# Designing an antibody Fv against a bacterial IS200-like transposase domain-containing protein

The target was a bacterial transposase IS200-like domain-containing protein.

Target sequence: MPSVRISKELASGIYYLTFTVRNWYYIFDRHNRFQILADSLKYCQKNKGVKIYAYVFMINHLHLIASGYDMIGFVRDFKRHTSKEMQNNIIATELGVLRLFDLGNGKYEFWSRTNMPKMIESEEYIIQKINYVHANPVRRQYVKKPEDWMWSSANPDSDIVIEPLVL

Starting Fv, numbered sequentially along each chain: VH: EVQLVESGGGLVQPGGSLRLSCAASGFPVSGSRIHWVRQAPGKGLEWVASILPTLDIRSYADSVKGRFTISADTSKNTAYLQMNSLRAEDTAVYYCARVGGPDGDGAYFAYWGQGTLVTVSS VL: DIQMTQSPSSLSASVGDRVTITCRASQSIYEGVAWYQQKPGKAPKLLIYSDSNLQSGVPSRFSGSRSGTDFTLTISSLQPEDFATYYCQQSETGLITFGQGTKVEIK

Modelled complex:
């Protein structure tokens, strides 16, 4: 049923990823924090072999449809790097919020704990999931149309490189 | 710890007004989406309104549009529900609730206040 | 608006029984459904989010599932503290609706 091309991409691993801020705290929409996420993704595209098929940055989480040769390592490194950059940014711009991420024992936890990346297993599902990702800012009433959200692969001005899917 | 405390309920005549408060502690209101949910005596839950203060996004149930206004004062860490042109069917316990959930995709209410009773009768 | 039709409206059960509560959405939804428990005089308590994920601190006897537009909350072995009213909730399109509720009573 799956085409030979899409079956091979799915077998090598296309993953749906969600990264959520601890306690669902709305934090990304200020102090250039969306750019921290974007810069880290671009770094991972250049240096960790990550291919991005769709993305969206919400105010308290992000979704990513991606592949790569070490997705577990990518998730770990992305979370570690962005957590450090967010901590530094919050210290400099909004110190009073930092305590929401301090566990009281010297540990800082920015991201909620997440399960392993979820592999996408069919052509129908990947298209549905891309549409879901792009529609998320509309469902959350940030914008009226998916293409109007600057921090999305649905926006034609997105500067994150998007890999075409071969069906 | 996250807490939400409602206040401002009471007895009011039809056509009157009340302002409910939802005082938050353990998190800044500016960084959250806050909702009001009501429950008439012996009845089910009804969503009323929501606010996302950082983008000033407000939403209302059709039953209250034009009569109720949700707002937030981030300096007091408090959300408000201004209820005007009150009707007998607005009689309910009013809860404020905070969106929660580990995946961040849905509007799931992990945190609720204790509720405040509004009674609209002559 | 998306309506959530909850059934049954009430049921009587004994401790140890398997209890199933169903909500049907009036149209297809992508967002997961949440389930709440409410005891008299108390605020609702979140049990299940995103169809099947157990909220922290909720006993494993609670489970949720989806089949098409049908959503199910199951209590595998009813306990005395489970006698309460249960609500489902959807949030598709940013508008929120609850089911009408299911009262679970002791037999």
């Amino acid at each position: 049923m799956p085409s030979v091309r899409i079956s091979k991409e799915l077998a090598s691993g296309i993953y749906y990823l969600t990264f959520t801020v601890r306690n669902w705290y709305y934090i990304f929409d200020r102090h250039n924090r969306f750019q921290i996420l974007a810069d880290s993704l671009k770094y991972c595209q250049k240096n960790k072999g990550v291919k991005i098929y769709a993305y969206v940055f919400m105010i308290n989480h992000l979704h990513l449809i991606a592949s790569g040769y070490d997705m577990i390592g990518f998730v770990r490194d992305f979370k570690r790097h962005t957590s450090k950059e967010m901590q530094n940014n919050i210290i400099a711009t909004e110190l009073g919020v930092l305590r929401l991420f301090d566990l009281g024992n010297g540990k800082y936890e920015f991201w909620s704990r997440t399960n392993m990346p979820k592999m996408i297993e069919s052509e129908e599902y990947i298209i549905q999931k891309i549409n879901y990702v792009h529609a998320n800012p509309v469902r959350r009433q940030y914008v009226k149309k998916p293409e109007d959200w600057m921090w999305s692969s649905a926006n034609p001005d997105s500067d994150i490189v998007i890999e075409p899917l071969v069906l | 710890e996250v807490q939400l405390v409602e206040s401002g309920g009471g007895l009011v005549q039809p056509g009157g007004s009340l302002r409910l408060s939802c005082a938050a502690s353990g998190f800044p209101v500016s960084g959250s989406r806050i909702h009001w949910v009501r429950q008439a005596p012996g009845k089910g839950l009804e969503w009323v309104a929501s606010i996302l203060p950082t983008l000033d996004i407000r939403s209302y149930a059709d039953s209250v549009k034009g009569r109720f206004t949700i707002s937030a004062d981030t300096s007091k860490n408090t959300a408000y529900l201004q209820m005007n042109s009150l009707r007998a069917e607005d009689t309910a316990v009013y809860y404020c609730a905070r969106v929660g959930g580990p995946d961040g995709d849905g509007a799931y209410f992990a945190y609720w206040g204790q509720g405040t009773l509004v009674t609209v009768s002559s | 608006d998306i309506q959530m039709t909850q059934s049954p409206s009430s049921l009587s059960a004994s401790v140890g029984d398997r209890v199933t509560i169903t909500c049907r959405a009036s149209q297809s939804i992508y967002e997961g459904v949440a389930w709440y428990q409410q005891k008299p005089g108390k605020a609702p308590k979140l049990l299940i989010y995103s169809d099947s994920n157990l909220q922290s601190g909720v006993p494993s006897r609670f489970s949720g599932s989806r089949s098409g537009t049908d959503f199910t909350l199951t209590i595998s072995s009813l306990q005395p503290e489970d006698f309460a009213t249960y609500y489902c909730q959807q949030s598709e399109t940013g508008l929120i609706t609850f089911g009408q509720g299911t009262k679970v009573e002791i037999k």

All complexes described here were modeled, and the binding outcomes drawn from them are predictions rather than measurements.

## The heavy-chain CDR1 and light-chain CDR3

The first mutant combined two swaps, heavy-chain serine 32 to lysine and light-chain glycine 94 to leucine. Ser32 had only grazed the target's Tyr26, while Gly94 had shared a backbone hydrogen bond with the target's Arg139. Predicted binding was greatly diminished, and no reliable pose emerged. Either larger side chain may have crowded its site, but the two effects could not be separated. The starting design remained the template, the best design so far on which each mutant was built.

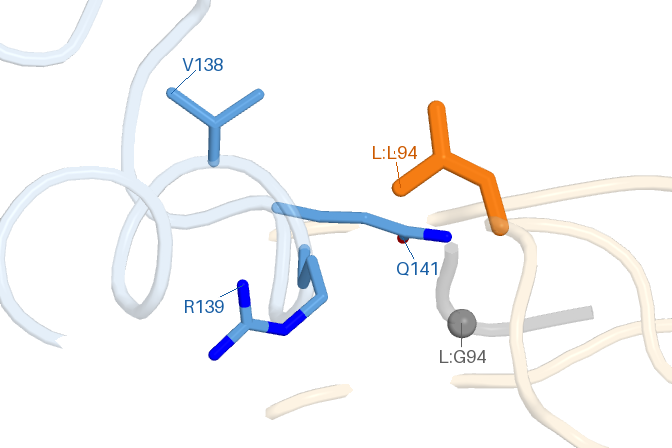
Light-chain glycine 94 to leucine near the target's Val138, Arg139 and Gln141, with the old side chain gray, the new one orange and target residues blue. Only one of the repeated predictions is pictured each time, with dashes for its possible hydrogen bonds; only those that persist from model to model count as bonds in the text.

The next mutant changed heavy-chain glycine 31 to tyrosine and aspartate 105 to glycine. Gly31 had made a backbone hydrogen bond with the target's Tyr26. Asp105 had hydrogen-bonded to the target's His61 and His63 and, through its backbone, to Arg140. In this variant the modeled interaction was strengthened, and it became the template.

Tyr31 kept the backbone bond, packed against the target's Tyr25, Ile27, Arg30 and Val97, and hydrogen-bonded to Arg30 and Glu94. Gly105 gave up the histidine contacts. A broad ring tipped with a hydroxyl suits a patch that mixes nonpolar and charged groups, so tyrosine was a plausible source of the gain, although neither swap was tested alone.

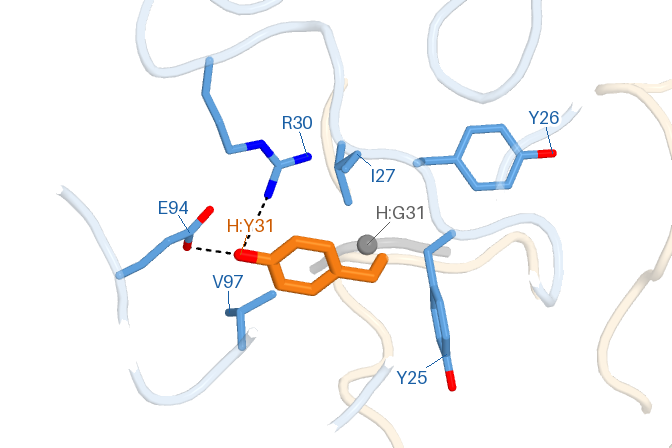
Heavy-chain glycine 31 to tyrosine among the target's Tyr25, Tyr26, Ile27, Arg30, Glu94 and Val97.

## The heavy-chain CDR2 and neighboring loops

Heavy-chain leucine 52, which lay against the target's Tyr26, was changed to phenylalanine. Relative to the template, this lowered predicted affinity, and the swap was dropped. The ring touched both Tyr26 and Ile59 of the target, but heavy-chain Thr54 lost its hydrogen bond to the target's Asp29, and Leu55 lost its packing on the target's Tyr142. Although backbone bonds formed elsewhere, the added bulk probably disturbed a loop that had fitted well.

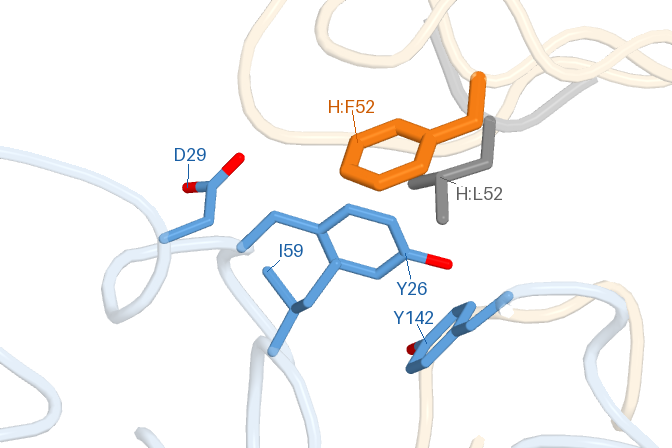
Heavy-chain leucine 52 to phenylalanine beside the target's Tyr26, Asp29, Ile59 and Tyr142.

In the same loop, heavy-chain threonine 54 to isoleucine was paired with serine 59 to alanine. Thr54 had hydrogen-bonded to the target's Asp29 and Arg30, and Ser59 to its Gln141. Predicted binding was sharply diminished, with no dependable pose, and the template stood. Both swaps removed a hydroxyl, which probably left polar target groups without partners, though the loss could not be assigned to either one.

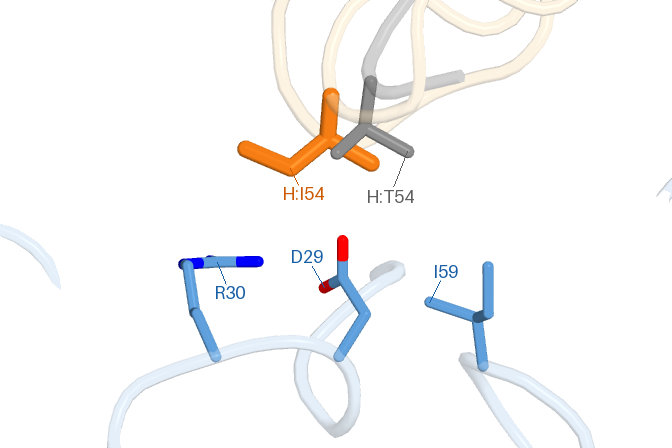
Heavy-chain threonine 54 to isoleucine near the target's Asp29, Arg30 and Ile59.

Another mutant joined heavy-chain glycine 101 to phenylalanine, in CDR3, with light-chain tyrosine 30 to phenylalanine, in CDR1. Gly101 had brushed the target's Trp24, while Tyr30 had packed on the target's Tyr132 and hydrogen-bonded to Gln128. The modeled interaction was weakened, the pose was uncertain, and neither swap was kept. The ring at heavy-chain 101 may have lacked room, or the light-chain hydroxyl may have been missed.

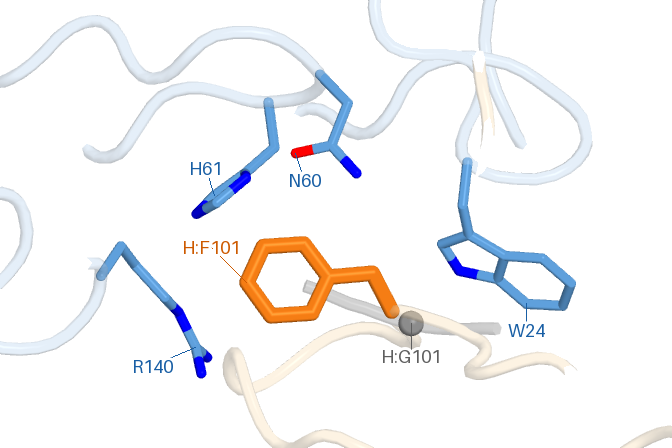
Heavy-chain glycine 101 to phenylalanine near the target's Trp24, Asn60, His61 and Arg140.

Heavy-chain leucine 55, which rested on the target's Ile59 and Tyr142, was changed to tyrosine. With the template as the baseline, predicted affinity fell steeply, and the swap was discarded. The mutant could not be placed with confidence, so any explanation was tentative: a wide, rigid ring may not have fitted where leucine had.

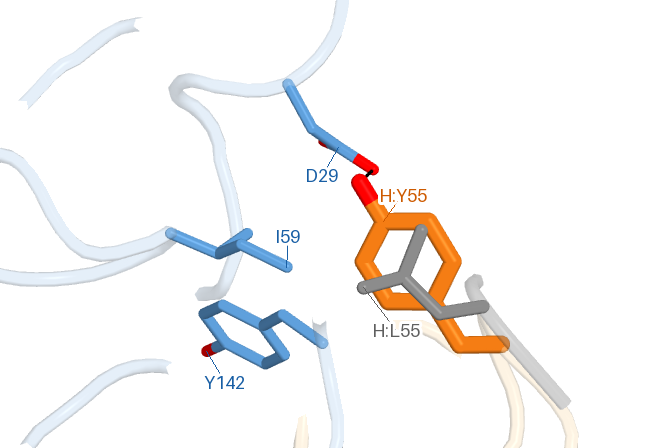
Heavy-chain leucine 55 to tyrosine near the target's Asp29, Ile59 and Tyr142.

## The heavy-chain CDR3 and the edges of the interface

Heavy-chain aspartate 103 to serine was examined next. In the template, Asp103 had no persistent contact with the target. Predicted binding was greatly diminished, no reliable pose was found, and aspartate was retained. The contacts did not explain this result. The carboxylate may have shaped the glycine-rich loop or offered a general attraction to a target surface rich in arginine.

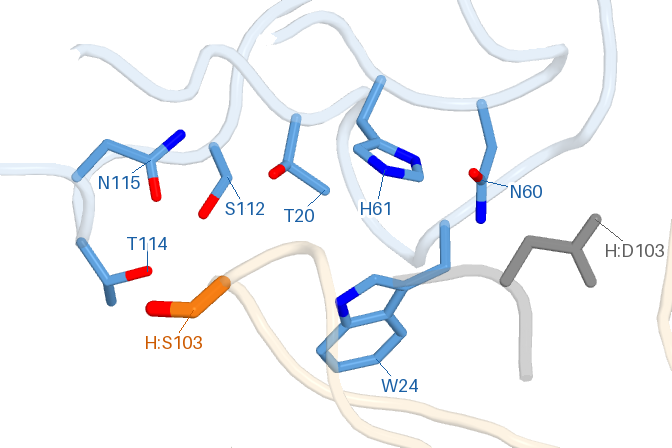
Heavy-chain aspartate 103 to serine, laid onto the template's pose, near the target's Thr20, Trp24, Asn60, His61 and Ser112.

Heavy-chain serine 30 to methionine was then combined with glycine 104 to glutamine. Ser30 had only skimmed the target's Arg30, and Gly104 its Arg140. In this mutant the modeled interaction was weakened and the pose was unresolved, so the template was unchanged. Light contact need not mean spare room, and replacing glycine may also have restricted the turn of CDR3.

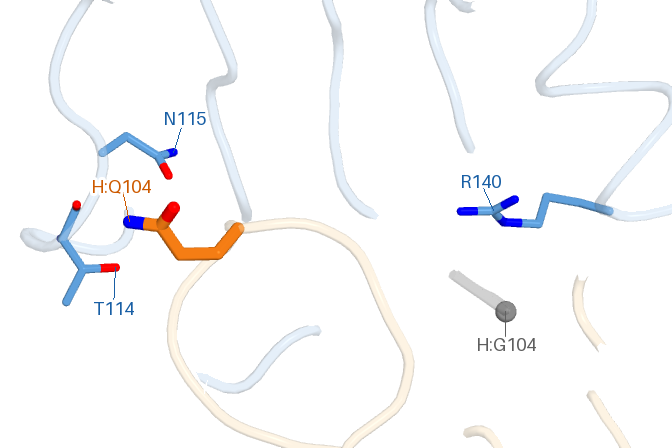
Heavy-chain glycine 104 to glutamine, laid onto the template's pose, near the target's Thr114, Asn115 and Arg140.

The following mutant carried heavy-chain phenylalanine 27 to tryptophan and light-chain threonine 93 to asparagine. The original residues had made glancing contact with the target's Tyr25 and Arg139, respectively. The pair kept predicted affinity near baseline and was not adopted. Trp27 packed against Tyr25, Asn93 stayed at the fringe near Arg139 and Gln141, and heavy-chain CDR3 gained contacts with the target's Trp24 and Tyr132. These additions apparently offered little net benefit.

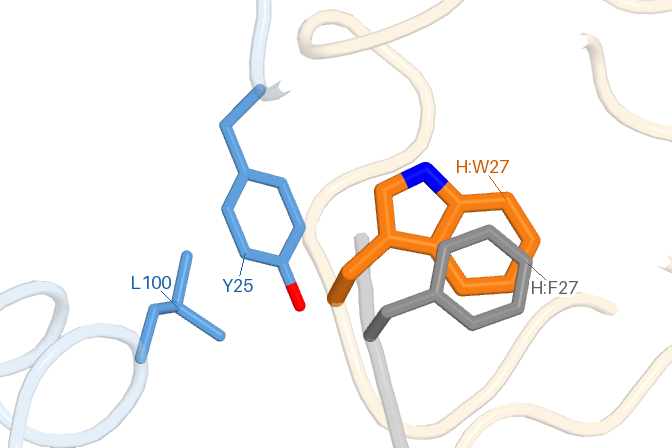
Heavy-chain phenylalanine 27 to tryptophan beside the target's Tyr25 and Leu100.

## Around the target's Tyr26 and Asp29

Heavy-chain tyrosine 31 to glycine was examined together with serine 32 to glycine. Tyr31 had spanned the target patch formed by Tyr25, Ile27, Arg30, Glu94 and Val97, while Ser32 had lightly touched Tyr26. Predicted binding was diminished, no trustworthy pose remained, and the template was kept. This was consistent with Tyr31 acting as an anchor, although adjacent glycines could also have loosened the loop.

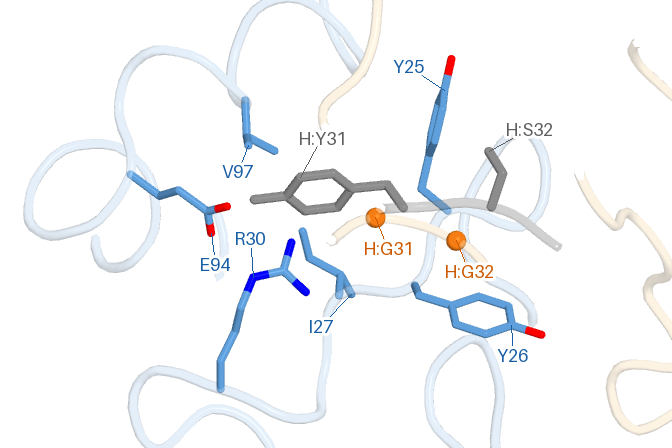
Heavy-chain tyrosine 31 to glycine and serine 32 to glycine beside the target's Tyr25, Tyr26, Ile27, Arg30, Glu94 and Val97.

Heavy-chain leucine 55, still packed on the target's Ile59 and Tyr142, was now changed to arginine. The modeled interaction was strengthened, and this mutant became the template. Arg55 retained the Ile59 contact, reached the target's Trp149 and formed a salt bridge with its Asp29. Nearby, heavy-chain Arg33 came to lie against the target's Arg140. Unlike tyrosine, arginine has a slender, flexible stem, which probably let it preserve nonpolar packing while carrying its charge toward the aspartate.

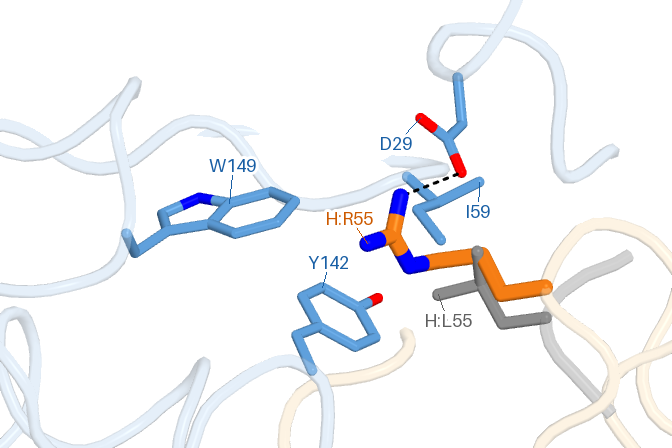
Heavy-chain leucine 55 to arginine among the target's Asp29, Ile59, Tyr142 and Trp149.

Heavy-chain serine 32 to alanine was next paired with valine 99 to alanine. Ser32 had grazed the target's Tyr26, and Val99 had packed against it. Measured against nothing but the modeled template, the pair raised predicted affinity, and both swaps were carried forward.

Ala32 still touched Tyr26 only lightly, and Ala99 had no lasting target contact. Heavy-chain Phe27 settled onto the target's Tyr25, but Arg55 lost its salt bridge and Arg33 its packing on the target's Arg140. These contacts did not readily explain the gain. Smaller side chains may have let the loops seat more comfortably.

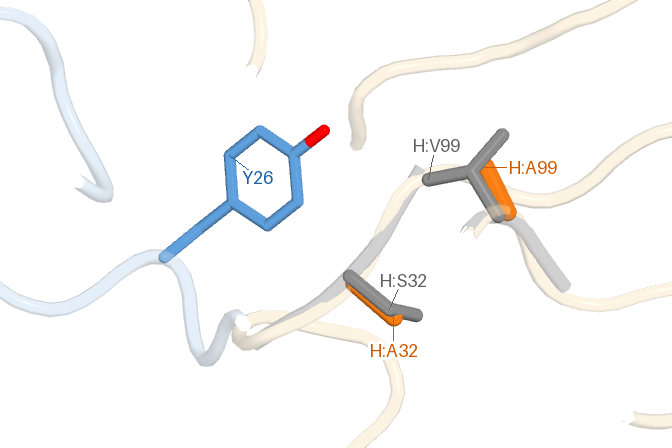
Heavy-chain serine 32 to alanine and valine 99 to alanine beside the target's Tyr26.

## Charged residues facing the target's Asn23 and Tyr26

Heavy-chain arginine 98 to lysine was examined at the base of CDR3, where Arg98 had hydrogen-bonded to the backbone of the target's Asn23. Predicted binding was diminished, and arginine stayed. Lys98 packed on the target's Tyr25 but lacked the Asn23 bond, and heavy-chain Asp103 lost a backbone bond to the target's Asn60. Since the charge was conserved, the reach and hydrogen-bonding geometry of the guanidinium group probably mattered.

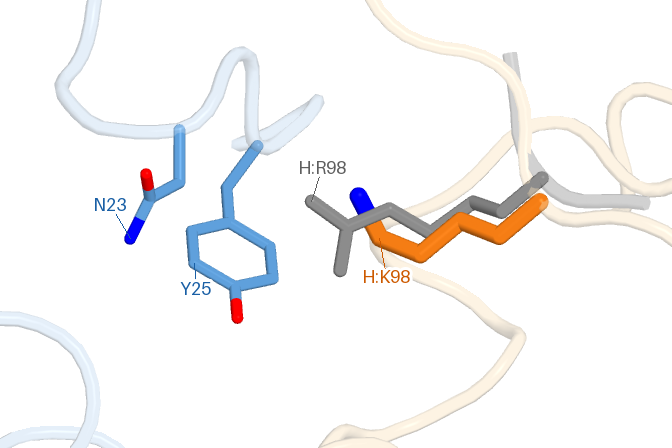
Heavy-chain arginine 98 to lysine beside the target's Asn23 and Tyr25.

Heavy-chain arginine 33, which packed against the target's Tyr26, was changed to glutamate. In this variant the modeled interaction was strengthened, and the swap was kept. Glu33 packed on Tyr26, hydrogen-bonded to it and formed a salt bridge with the target's Arg140. The pose shifted: heavy-chain Arg98 gained hydrogen bonds to the target's Asn23 and Tyr25, and Tyr111 gained one to Asn23, while a few contacts lapsed, including that of Arg55 with the target's Trp149. Reversing the charge probably turned repulsion near Arg140 into attraction.

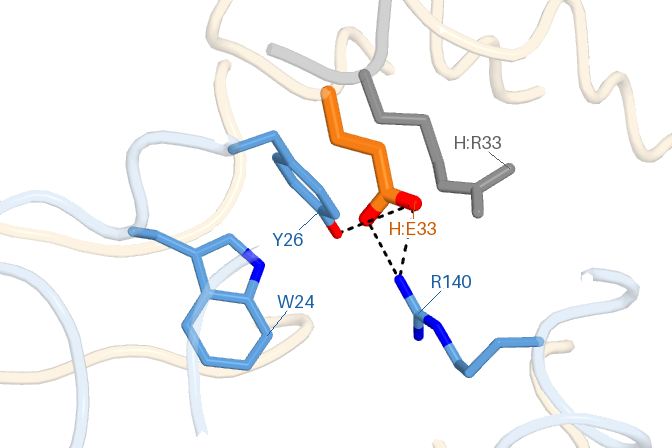
Heavy-chain arginine 33 to glutamate near the target's Trp24, Tyr26 and Arg140.

## The resulting interface

This mutant was the best design overall, with a confidently modeled interface and far better predicted binding than the start. It carried heavy-chain Tyr31, Ala32, Glu33, Arg55, Ala99 and Gly105, and its light chain was unchanged.

Final Fv: VH: EVQLVESGGGLVQPGGSLRLSCAASGFPVSYAEIHWVRQAPGKGLEWVASILPTRDIRSYADSVKGRFTISADTSKNTAYLQMNSLRAEDTAVYYCARAGGPDGGGAYFAYWGQGTLVTVSS VL: DIQMTQSPSSLSASVGDRVTITCRASQSIYEGVAWYQQKPGKAPKLLIYSDSNLQSGVPSRFSGSRSGTDFTLTISSLQPEDFATYYCQQSETGLITFGQGTKVEIK

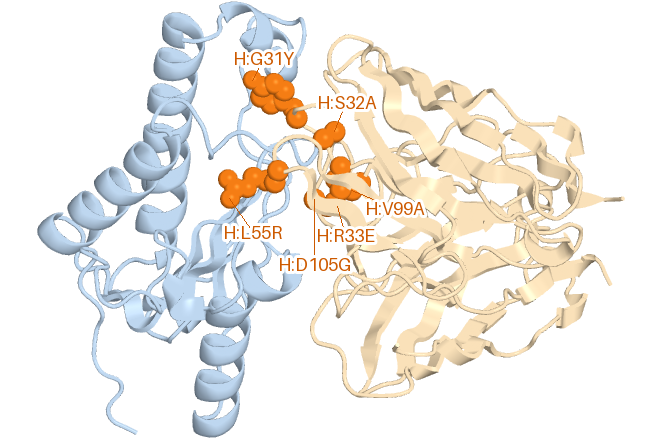
The final complex, with the target pale blue, the binder pale orange and the side chains that differ from the start shown as orange spheres.

The predictions favored a binder centered on the target's loop from Asn23 to Arg30. On the heavy chain, this meant a hydroxyl-bearing ring at 31 for the patch around the target's Tyr25 and Arg30, an acid at 33 facing Tyr26 and Arg140, and arginine at 98 for Asn23. In CDR2, they favored leucine at 52, a flexible arginine at 55 against the target's Ile59, and retention of the hydroxyls at 54 and 59. Alanines at heavy-chain 32 and 99 were favored as a pair, while light-chain Tyr30 and Glu31 supported the interface at the target's Tyr132.

The predictions argued against aromatic rings at heavy-chain 52 and 55, lysine at 98, and serine in place of Asp103. More tentatively, because those swaps came in pairs, they also argued against enlarging heavy-chain Ser30, Gly101, Gly104 or position 32, or light-chain Gly94.